Student: The target is the protein NinG, in this stretch: MKKALSKKLDKLWSDKVKEYGMCEYCHKTKNLNAHHFYSRSIRSVRWDIDNGFCLCVGCHVFSSSFSAHKTPAEFVEWAVEKRGIRWYKTVKERKNTVVKLTDDDYEEIALKLKQTTFDF
The starting design is a 93-residue minibinder: GIEAFIEAIVSLPLLNPDEQFEEALEELKKLYDNEEAARALAKVYVRLFNAYRRYARDNGLDEGGDREGFAEFVRRQIEENPEGAEDFVRRIQ

Here is the predicted structure of the unmutated complex.
Amino acid sequence: MKKALSKKLDKLWSDKVKEYGMCEYCHKTKNLNAHHFYSRSIRSVRWDIDNGFCLCVGCHVFSSSFSAHKTPAEFVEWAVEKRGIRWYKTVKERKNTVVKLTDDDYEEIALKLKQTTFDF
Amino acid sequence: GIEAFIEAIVSLPLLNPDEQFEEALEELKKLYDNEEAARALAKVYVRLFNAYRRYARDNGLDEGGDREGFAEFVRRQIEENPEGAEDFVRRIQ
């Protein structure tokens, strides 16, 4: 039951991040992944949309000139410049917060991830 | 204003998804001298069009696009987030 909820949240989060509709770095619209800025193992931010980037597979994993995987320092520098220092401090504070999620918390997260408002 | 924004977005040709950003940018650079504004608008256009295509698919409509349907979809997104839309329009003017 909780395993099924976690899988549901992972998919809802991934779908929500990918709703951006193109790679946030190079603007390609195909082969998009939802990338966790802070590790998905960190429960306080695992399903946080602010912890996600929509990236093509090249900018996520494969490009040695710029990708989250192969040029992590350059990726972080770009991410902070693009989203701003306030975003970075907010997600960092959340990442450092210890959480114990209840079943009700899982359902609340799911409801938030299902809500859609276009972010202009 | 908002009506000019809607007109600019829905007047772009419905483009191939694989080339949408560069094609949208080239069309918008014909209308805007400010390249930063053209780029910002091209990004929002691509994101709105892809959101519309998902909406059309989920409702059994033609994903290739209906200009009137896309315009109505865009207006609905503005209605649901009017402050976000206004902030964006202010940034590109």
């Amino acid at each position: 039951m909780k395993k099924a909820l976690s899988k549901k949240l992972d998919k809802l989060w991934s779908d929500k991040v990918k709703e951006y509709g193109m790679c946030e770095y190079c603007h390609k619209t195909k082969n998009l992944n939802a990338h966790h800025f802070y590790s998905r193992s960190i429960r306080s931010v695992r399903w946080d949309i602010d912890n996600g980037f929509c990236l093509c597979v090249g900018c996520h994993v494969f490009s040695s000139s710029f990708s989250a995987h192969k040029t992590p320092a350059e990726f972080v520098e770009w991410a902070v410049e693009k989203r701003g220092i306030r975003w970075y401090k907010t997600v960092k504070e959340r990442k450092n917060t210890v959480v114990k999620l209840t079943d009700d918390d899982y359902e609340e997260i799911a409801l938030k991830l299902k809500q859609t408002t276009f972010d202009f | 204003g908002i009506e000019a924004f809607i007109e600019a977005i829905v007047s772009l040709p419905l483009l191939n998804p694989d080339e949408q950003f560069e094609e949208a940018l080239e069309e918008l650079k014909k209308l805007y001298d400010n390249e930063e504004a053209a780029r910002a608008l091209a990004k929002v256009y691509v994101r709105l069009f892809n959101a519309y295509r998902r909406y059309a698919r989920d409702n059994g409509l033609d994903e290739g696009g209906d200009r009137e349907g896309f315009a109505e979809f865009v207006r609905r997104q503005i209605e649901e987030n009017p402050e976000g839309a206004e902030d964006f329009v202010r940034r590109i003017q």
How does it sit on the target?

Tutor: Mostly through its helix 3. Arg47 there lies against the target's Tyr20, Met22 and Phe118, and its side chain hydrogen-bonds to the backbone of Tyr20 and Asp119. Nearby, Leu48 covers Phe118, Val46 meets Met22, and Lys43 touches Met22 and His27 but has its positive charge close to the target's Lys82. Phe5, Val44, Ile78, Ala85 and Phe88 gather around Phe120. The structures and the verdicts on binding are all computed; nothing here has been measured.

Student: In trial 1 the template takes two substitutions, Leu48 to Gln in helix 3 and Ile78 to Leu in helix 4. Leu48 lies on the target's Phe118, Ile78 on its Phe120. What happens?

Tutor: Predicted binding is greatly reduced, so the template stays. The model finds no placement it trusts, which leaves no new contacts to read. Polar Gln may suit an aromatic neighbor poorly, but the pair can't be separated.

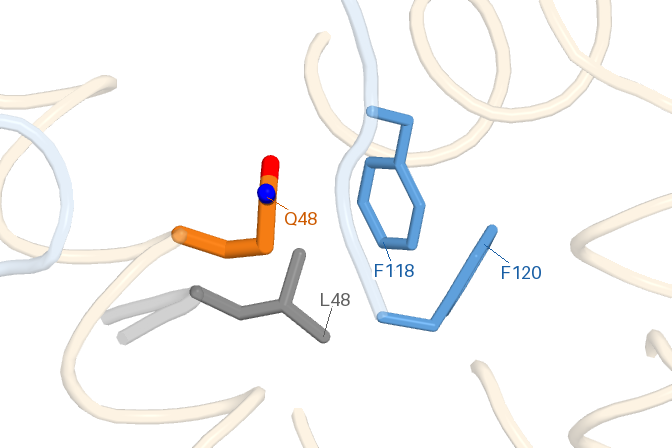
Leu48 to Gln, with the old side chain in gray, the new one in orange and the target's Phe118 and Phe120 in blue. These views use one predicted model apiece and draw its polar contacts as dashes; a bond that most other predictions lack is treated as absent in the text.

Student: Trial 2 works on helix 5, with Ala85 to Val and Phe88 to Val. Both old residues rest on the target's Phe120. Does the swap matter?

Tutor: Hardly: predicted binding is unchanged, and the template is kept. Both valines still touch Phe120, while the binder's Ala51 and Gln77 pick up contacts with Phe118 and Phe120. Probably any nonpolar side chain of moderate size serves here.

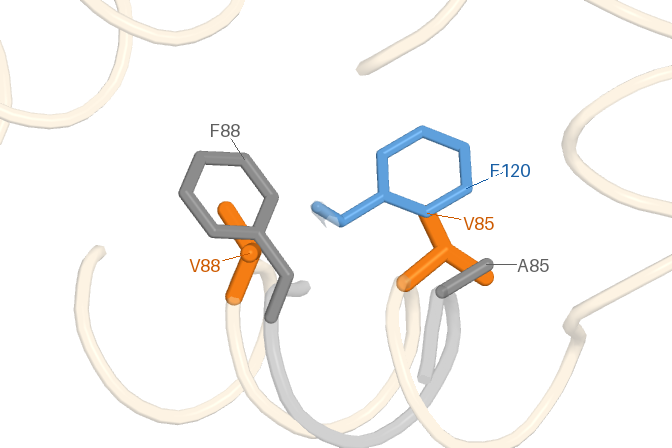
Ala85 to Val and Phe88 to Val, beside the target's Phe120.

Student: Trial 3 pairs Phe21 to Tyr in helix 2 with Lys43 to Glu in helix 3. Phe21 packs against the target's His27; Lys43 touches Met22 and His27, near Lys82. And the result?

Tutor: Predicted binding is improved by a wide margin, and this pair becomes the new template. Tyr21 stays on His27. Glu43 forms a salt bridge with Lys82 and hydrogen bonds with Tyr20 and His27. Replacing a like charge with an opposite one likely helps, though Tyr21 may contribute too.

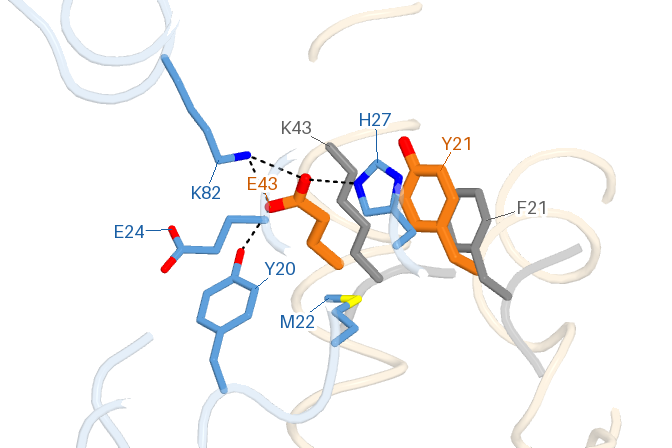
Lys43 to Glu and Phe21 to Tyr, near the target's Tyr20, Met22, Glu24, His27 and Lys82.

Student: For trial 4, Arg54 at helix 3 becomes Tyr and Ile78 in helix 4 becomes Trp. Arg54 lies along the target's Glu19, Ile78 on Phe120. How does that fare?

Tutor: It is expected to hurt, so the template is untouched. Tyr54 finds no lasting partner, and Trp78 only grazes Phe120. Leu48 also loses its touch on Phe120. Trp may simply be too bulky for the space Ile fills.

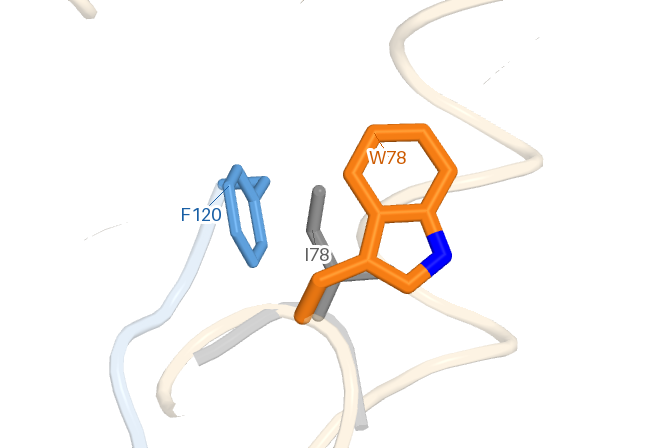
Ile78 to Trp, beside the target's Phe120.

Student: Trial 5 makes Pro17 Leu, in a loop, and Tyr21 His, in helix 2. Pro17 makes only slight contact with the target's Thr29; Tyr21 covers His27. Better or worse?

Tutor: Worse: predicted binding is reduced, and the template holds. Yet both new residues keep the old contacts, so the contacts don't explain the drop.

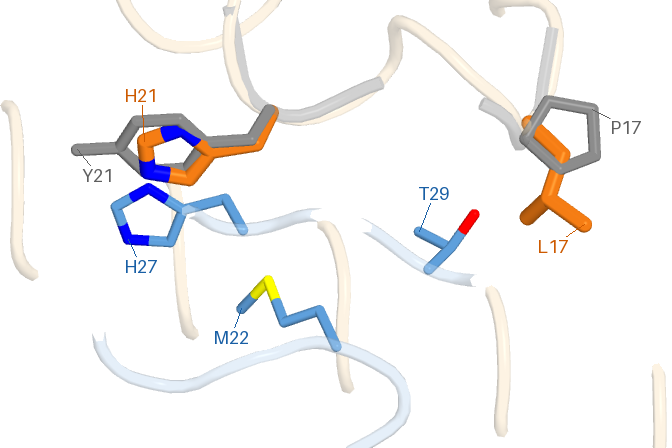
Tyr21 to His and Pro17 to Leu, near the target's Met22, His27 and Thr29.

Student: In trial 6, loop residue Asp18 becomes Ile and Glu43 becomes Asn. Asp18 bonds with the target's Thr29 and Lys30; Glu43 holds Tyr20, His27 and Lys82. What do the predictions say?

Tutor: A large loss in predicted binding; the template remains. Ile18 shifts onto His27, while Asn43 has only faint contact with Tyr20 and Glu24. Both substitutions remove a negative charge that faced a target lysine, a plausible cause.

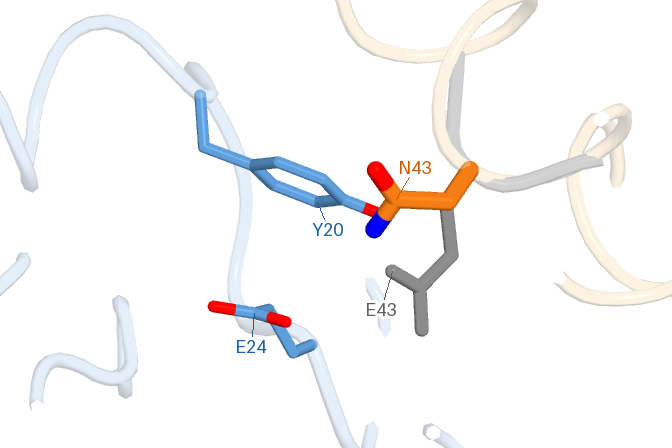
Glu43 to Asn, with the old binder laid onto the new pose, near the target's Tyr20 and Glu24.

Student: Trial 7 replaces Glu43 with Trp and Asn81, in a loop, with Leu. Asn81 touches the target's Thr117, and its side chain hydrogen-bonds to the backbone of Phe118. Can larger, greasier residues take over?

Tutor: Not by this prediction. Binding is expected to fall sharply, and the template carries on. No trustworthy pose emerges, so new contacts can't be described. Neither Trp nor Leu can replace the lost charge or polar bond, which may be the trouble.

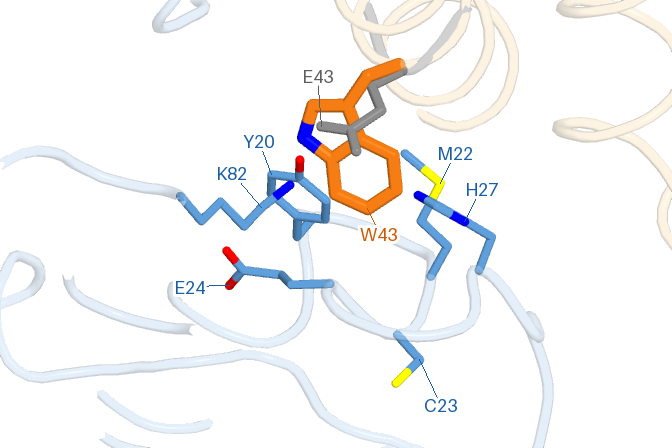
Glu43 to Trp, laid onto the earlier design's pose, near the target's Tyr20, Met22, Cys23, Glu24, His27 and Lys82.

Student: Trial 8 stays in helix 3: Val46 to Ser and Arg47 to Leu. Val46 meets the target's Met22; Arg47 covers Tyr20, Met22 and Phe118 and bonds to the backbone of Asp119. What changes?

Tutor: Predicted binding is much reduced, and the template stands. Ser46 still reaches Met22, and Leu47 still covers the same three residues. What disappears is the hydrogen bond to Asp119, since Leu has no polar group to make it. That loss may weigh heavily, though Ser46 could share the blame.

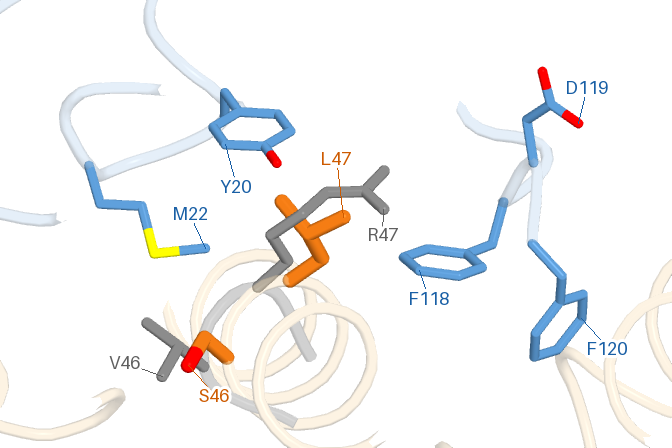
Arg47 to Leu and Val46 to Ser, near the target's Tyr20, Met22, Phe118, Asp119 and Phe120.

Student: Trial 9 changes Glu36 to Arg and Phe49 to Ala, both in helix 3. Neither old residue has a lasting contact with the target. Does anything come of it?

Tutor: Yes, predicted binding is improved, and the pair joins the template. Arg36's side chain now hydrogen-bonds to the backbone of the target's Glu81, while Ala49 touches nothing there. Asp18 loses its bonds with Thr29 and Lys30, so the new reach of Arg36 may outweigh them. The effect of Ala49 stays unknown.

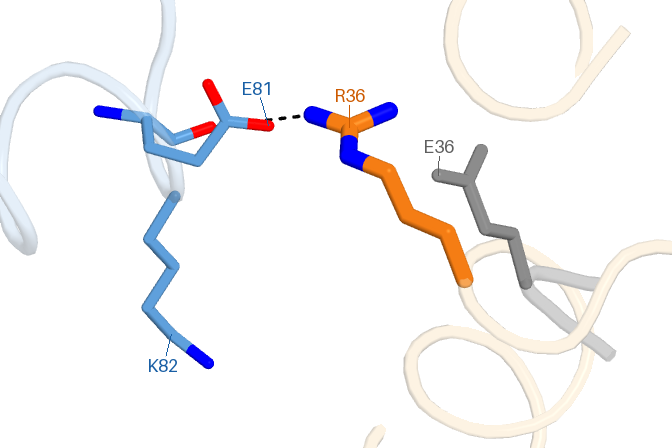
Glu36 to Arg, near the target's Glu81 and Lys82.

Student: Trial 10 turns Tyr21 into Ile and Glu43 into Asp. Tyr21 rests on the target's His27; Glu43 holds Tyr20, His27 and Lys82. Asp keeps the charge, so is that enough?

Tutor: Apparently not, as predicted binding drops a long way and the template is retained. Asp43 keeps the salt bridge with Lys82 and a bond to Tyr20 but loses His27, perhaps because it is shorter. Ile21 still touches His27, but its share in the loss is unclear.

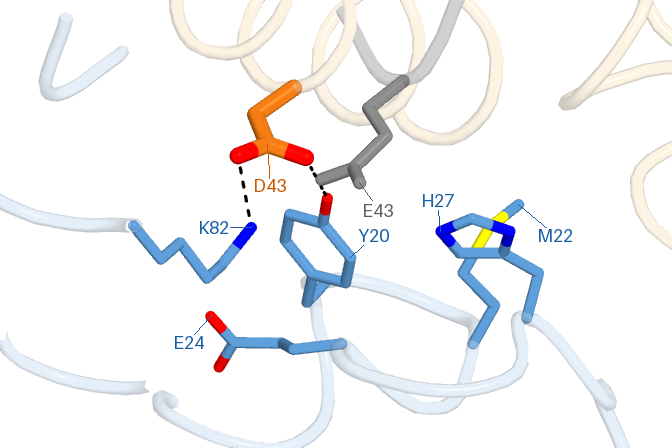
Glu43 to Asp, near the target's Tyr20, Met22, Glu24, His27 and Lys82.

Student: Trial 11 tries Glu43 to Leu with Ala85 to Val. Glu43 has the same partners as before, and Ala85 touches the target's Phe120. What is the verdict?

Tutor: This too is expected to hurt badly, leaving the template as it was. The modelled pose is too uncertain to show contacts. Leu43 can't pair with Lys82, a likely weakness, whereas Val85 was tolerated alongside Val88 in the original template.

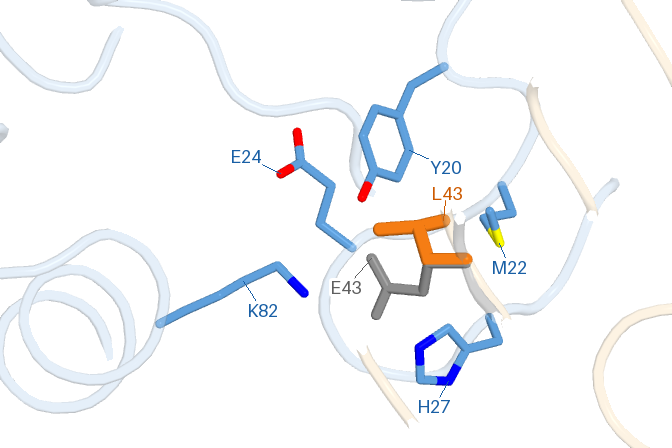
Glu43 to Leu, laid onto the earlier design's pose, near the target's Tyr20, Met22, Glu24, His27 and Lys82.

Student: In trial 12, Leu48 becomes Tyr and Asn81 becomes Glu. Leu48 covers the target's Phe118, and Asn81's side chain bonds to that residue's backbone. Might an aromatic do more?

Tutor: It does touch more, reaching both Phe118 and Phe120, yet predicted binding is far lower and the template stays. Glu81 loses the backbone bond, and Arg47 comes off Met22. Tyr's extra size may disturb its neighbors, but Glu81 could equally be responsible.

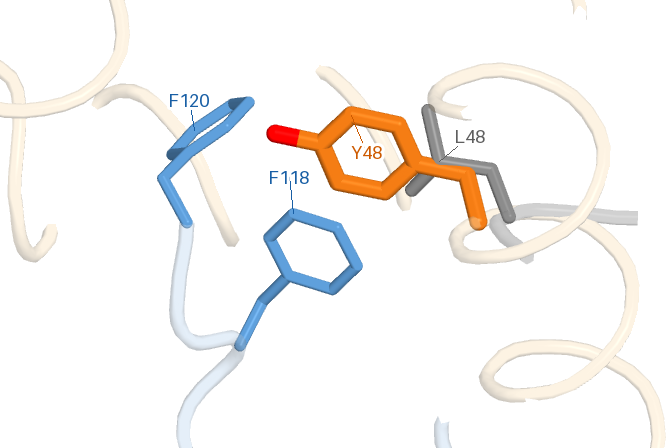
Leu48 to Tyr, near the target's Phe118 and Phe120.

Student: Trial 13 takes neighbors Arg47 to His and Leu48 to Lys. Arg47 spans the target's Tyr20, Met22, Phe118 and Asp119; Leu48 sits on Phe118. How does the pair do?

Tutor: Predicted binding suffers a large reduction, so the template persists. No dependable pose results. His is shorter than Arg, and Lys puts a charge where a nonpolar side chain met an aromatic ring; either could matter.

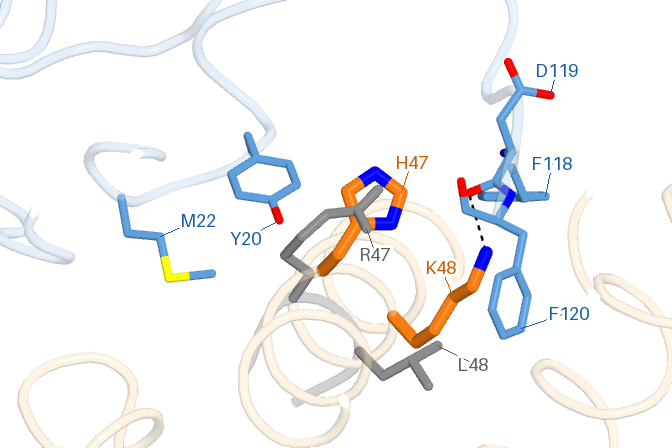
Arg47 to His and Leu48 to Lys, near the target's Tyr20, Met22, Phe118, Asp119 and Phe120.

Student: Trial 14 is gentler on paper: Arg47 to Lys and Asn81 to Asp. Arg47 has the partners just named, and Asn81 bonds to the backbone of Phe118. Is like-for-like good enough?

Tutor: No, the computed loss is again large, and the template is unchanged. Lys47 keeps the bond to Asp119's backbone but misses Met22, while Asp81 loses its bond and merely brushes Phe120. Lys may cover less surface than Arg, though Asp81 may matter as much.

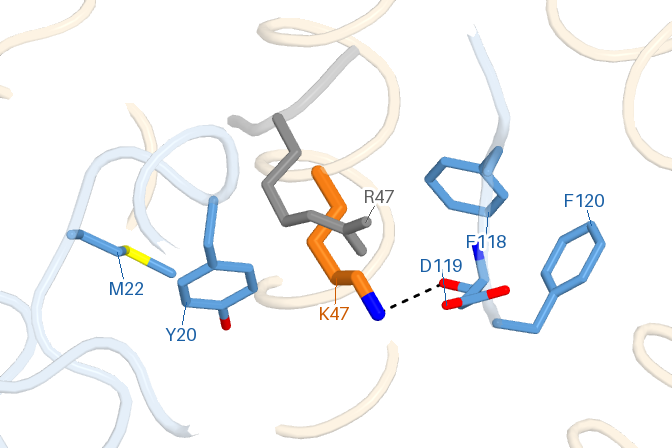
Arg47 to Lys, near the target's Tyr20, Met22, Phe118, Asp119 and Phe120.

Student: Trial 15 reverses a charge, Arg47 to Glu, and adds Phe88 to Asn in helix 5. Phe88 lies on the target's Phe120. What follows?

Tutor: Predicted binding is strongly reduced, and the template survives. The model offers no reliable pose. Glu can't stand in for Arg's long, positive side chain, and polar Asn is a poor match for Phe120; the two effects can't be told apart.

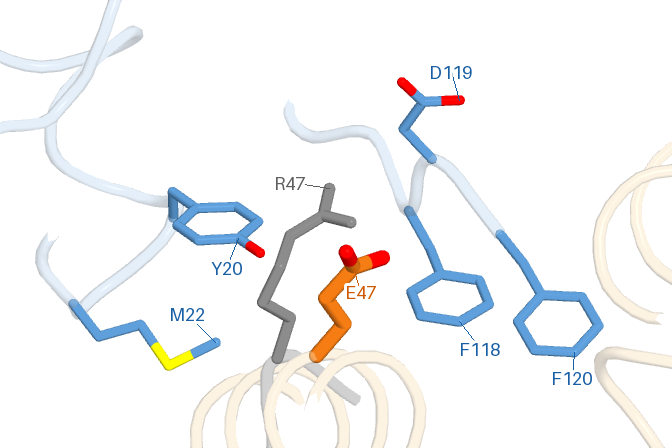
Arg47 to Glu, near the target's Tyr20, Met22, Phe118, Asp119 and Phe120.

Student: Trial 16 changes Ala40 to Leu and Ala51 to Ser, both in helix 3. Ala40 has no lasting contact; Ala51 touches the target's Phe118. Does this pair earn a place?

Tutor: It does: predicted binding is improved, and both substitutions enter the template. Leu40 now lies along Lys82, and Ser51 keeps Phe118. Arg36 adds a salt bridge with Glu81 and a bond to the backbone of Lys82. The larger Leu probably helps by covering more surface, but Ser51 isn't ruled out.

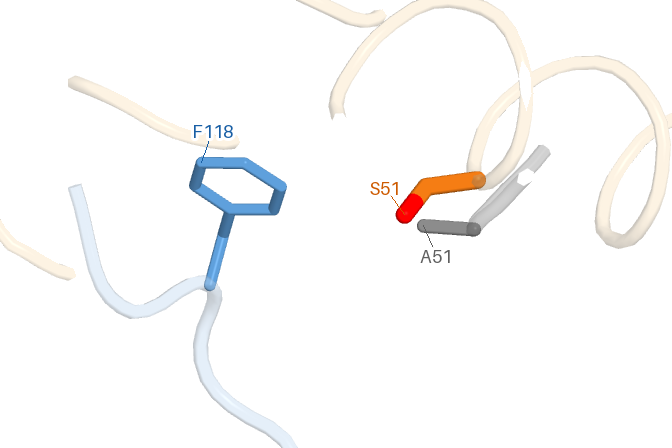
Ala51 to Ser, beside the target's Phe118.

Student: So where does the design end up?

Tutor: With that last template, the best of all, predicted to bind far better than the start: GIEAFIEAIVSLPLLNPDEQYEEALEELKKLYDNERAARLLAEVYVRLANSYRRYARDNGLDEGGDREGFAEFVRRQIEENPEGAEDFVRRIQ

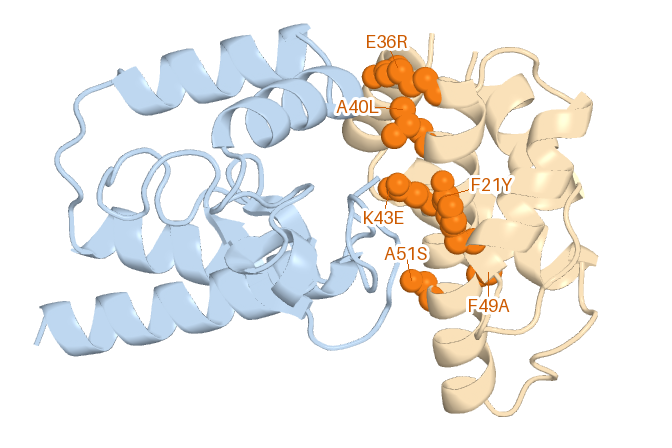
The whole final complex, with the target in pale blue, the binder in pale orange and the side chains that differ from the start as orange spheres.

Student: What does this target want from a binder, then?

Tutor: The predictions favor a helix 3 that matches charge and shape together. Position 43 wants Glu, facing Lys82, Tyr20 and His27; Asn, Asp, Trp and Leu all sat in losing pairs. Position 47 wants Arg, long enough to cover Tyr20, Met22 and Phe118 and still bond to Asp119's backbone; Leu, His, Lys and Glu all came with losses. Beside it, Leu48 suits Phe118 better than Gln, Lys or Tyr seemed to.

Around that core, keep Asn81 for its bond to Phe118's backbone, Tyr21 against His27, and Ile78 on Phe120. Positions 85 and 88 need nonpolar side chains, with some freedom in size. Arg36 and Leu40 extend the contact to Glu81 and Lys82. Avoid positive charge near Lys82, and don't trade a polar bond for bulk. Since every trial joined two substitutions, each single-position lesson remains a likelihood.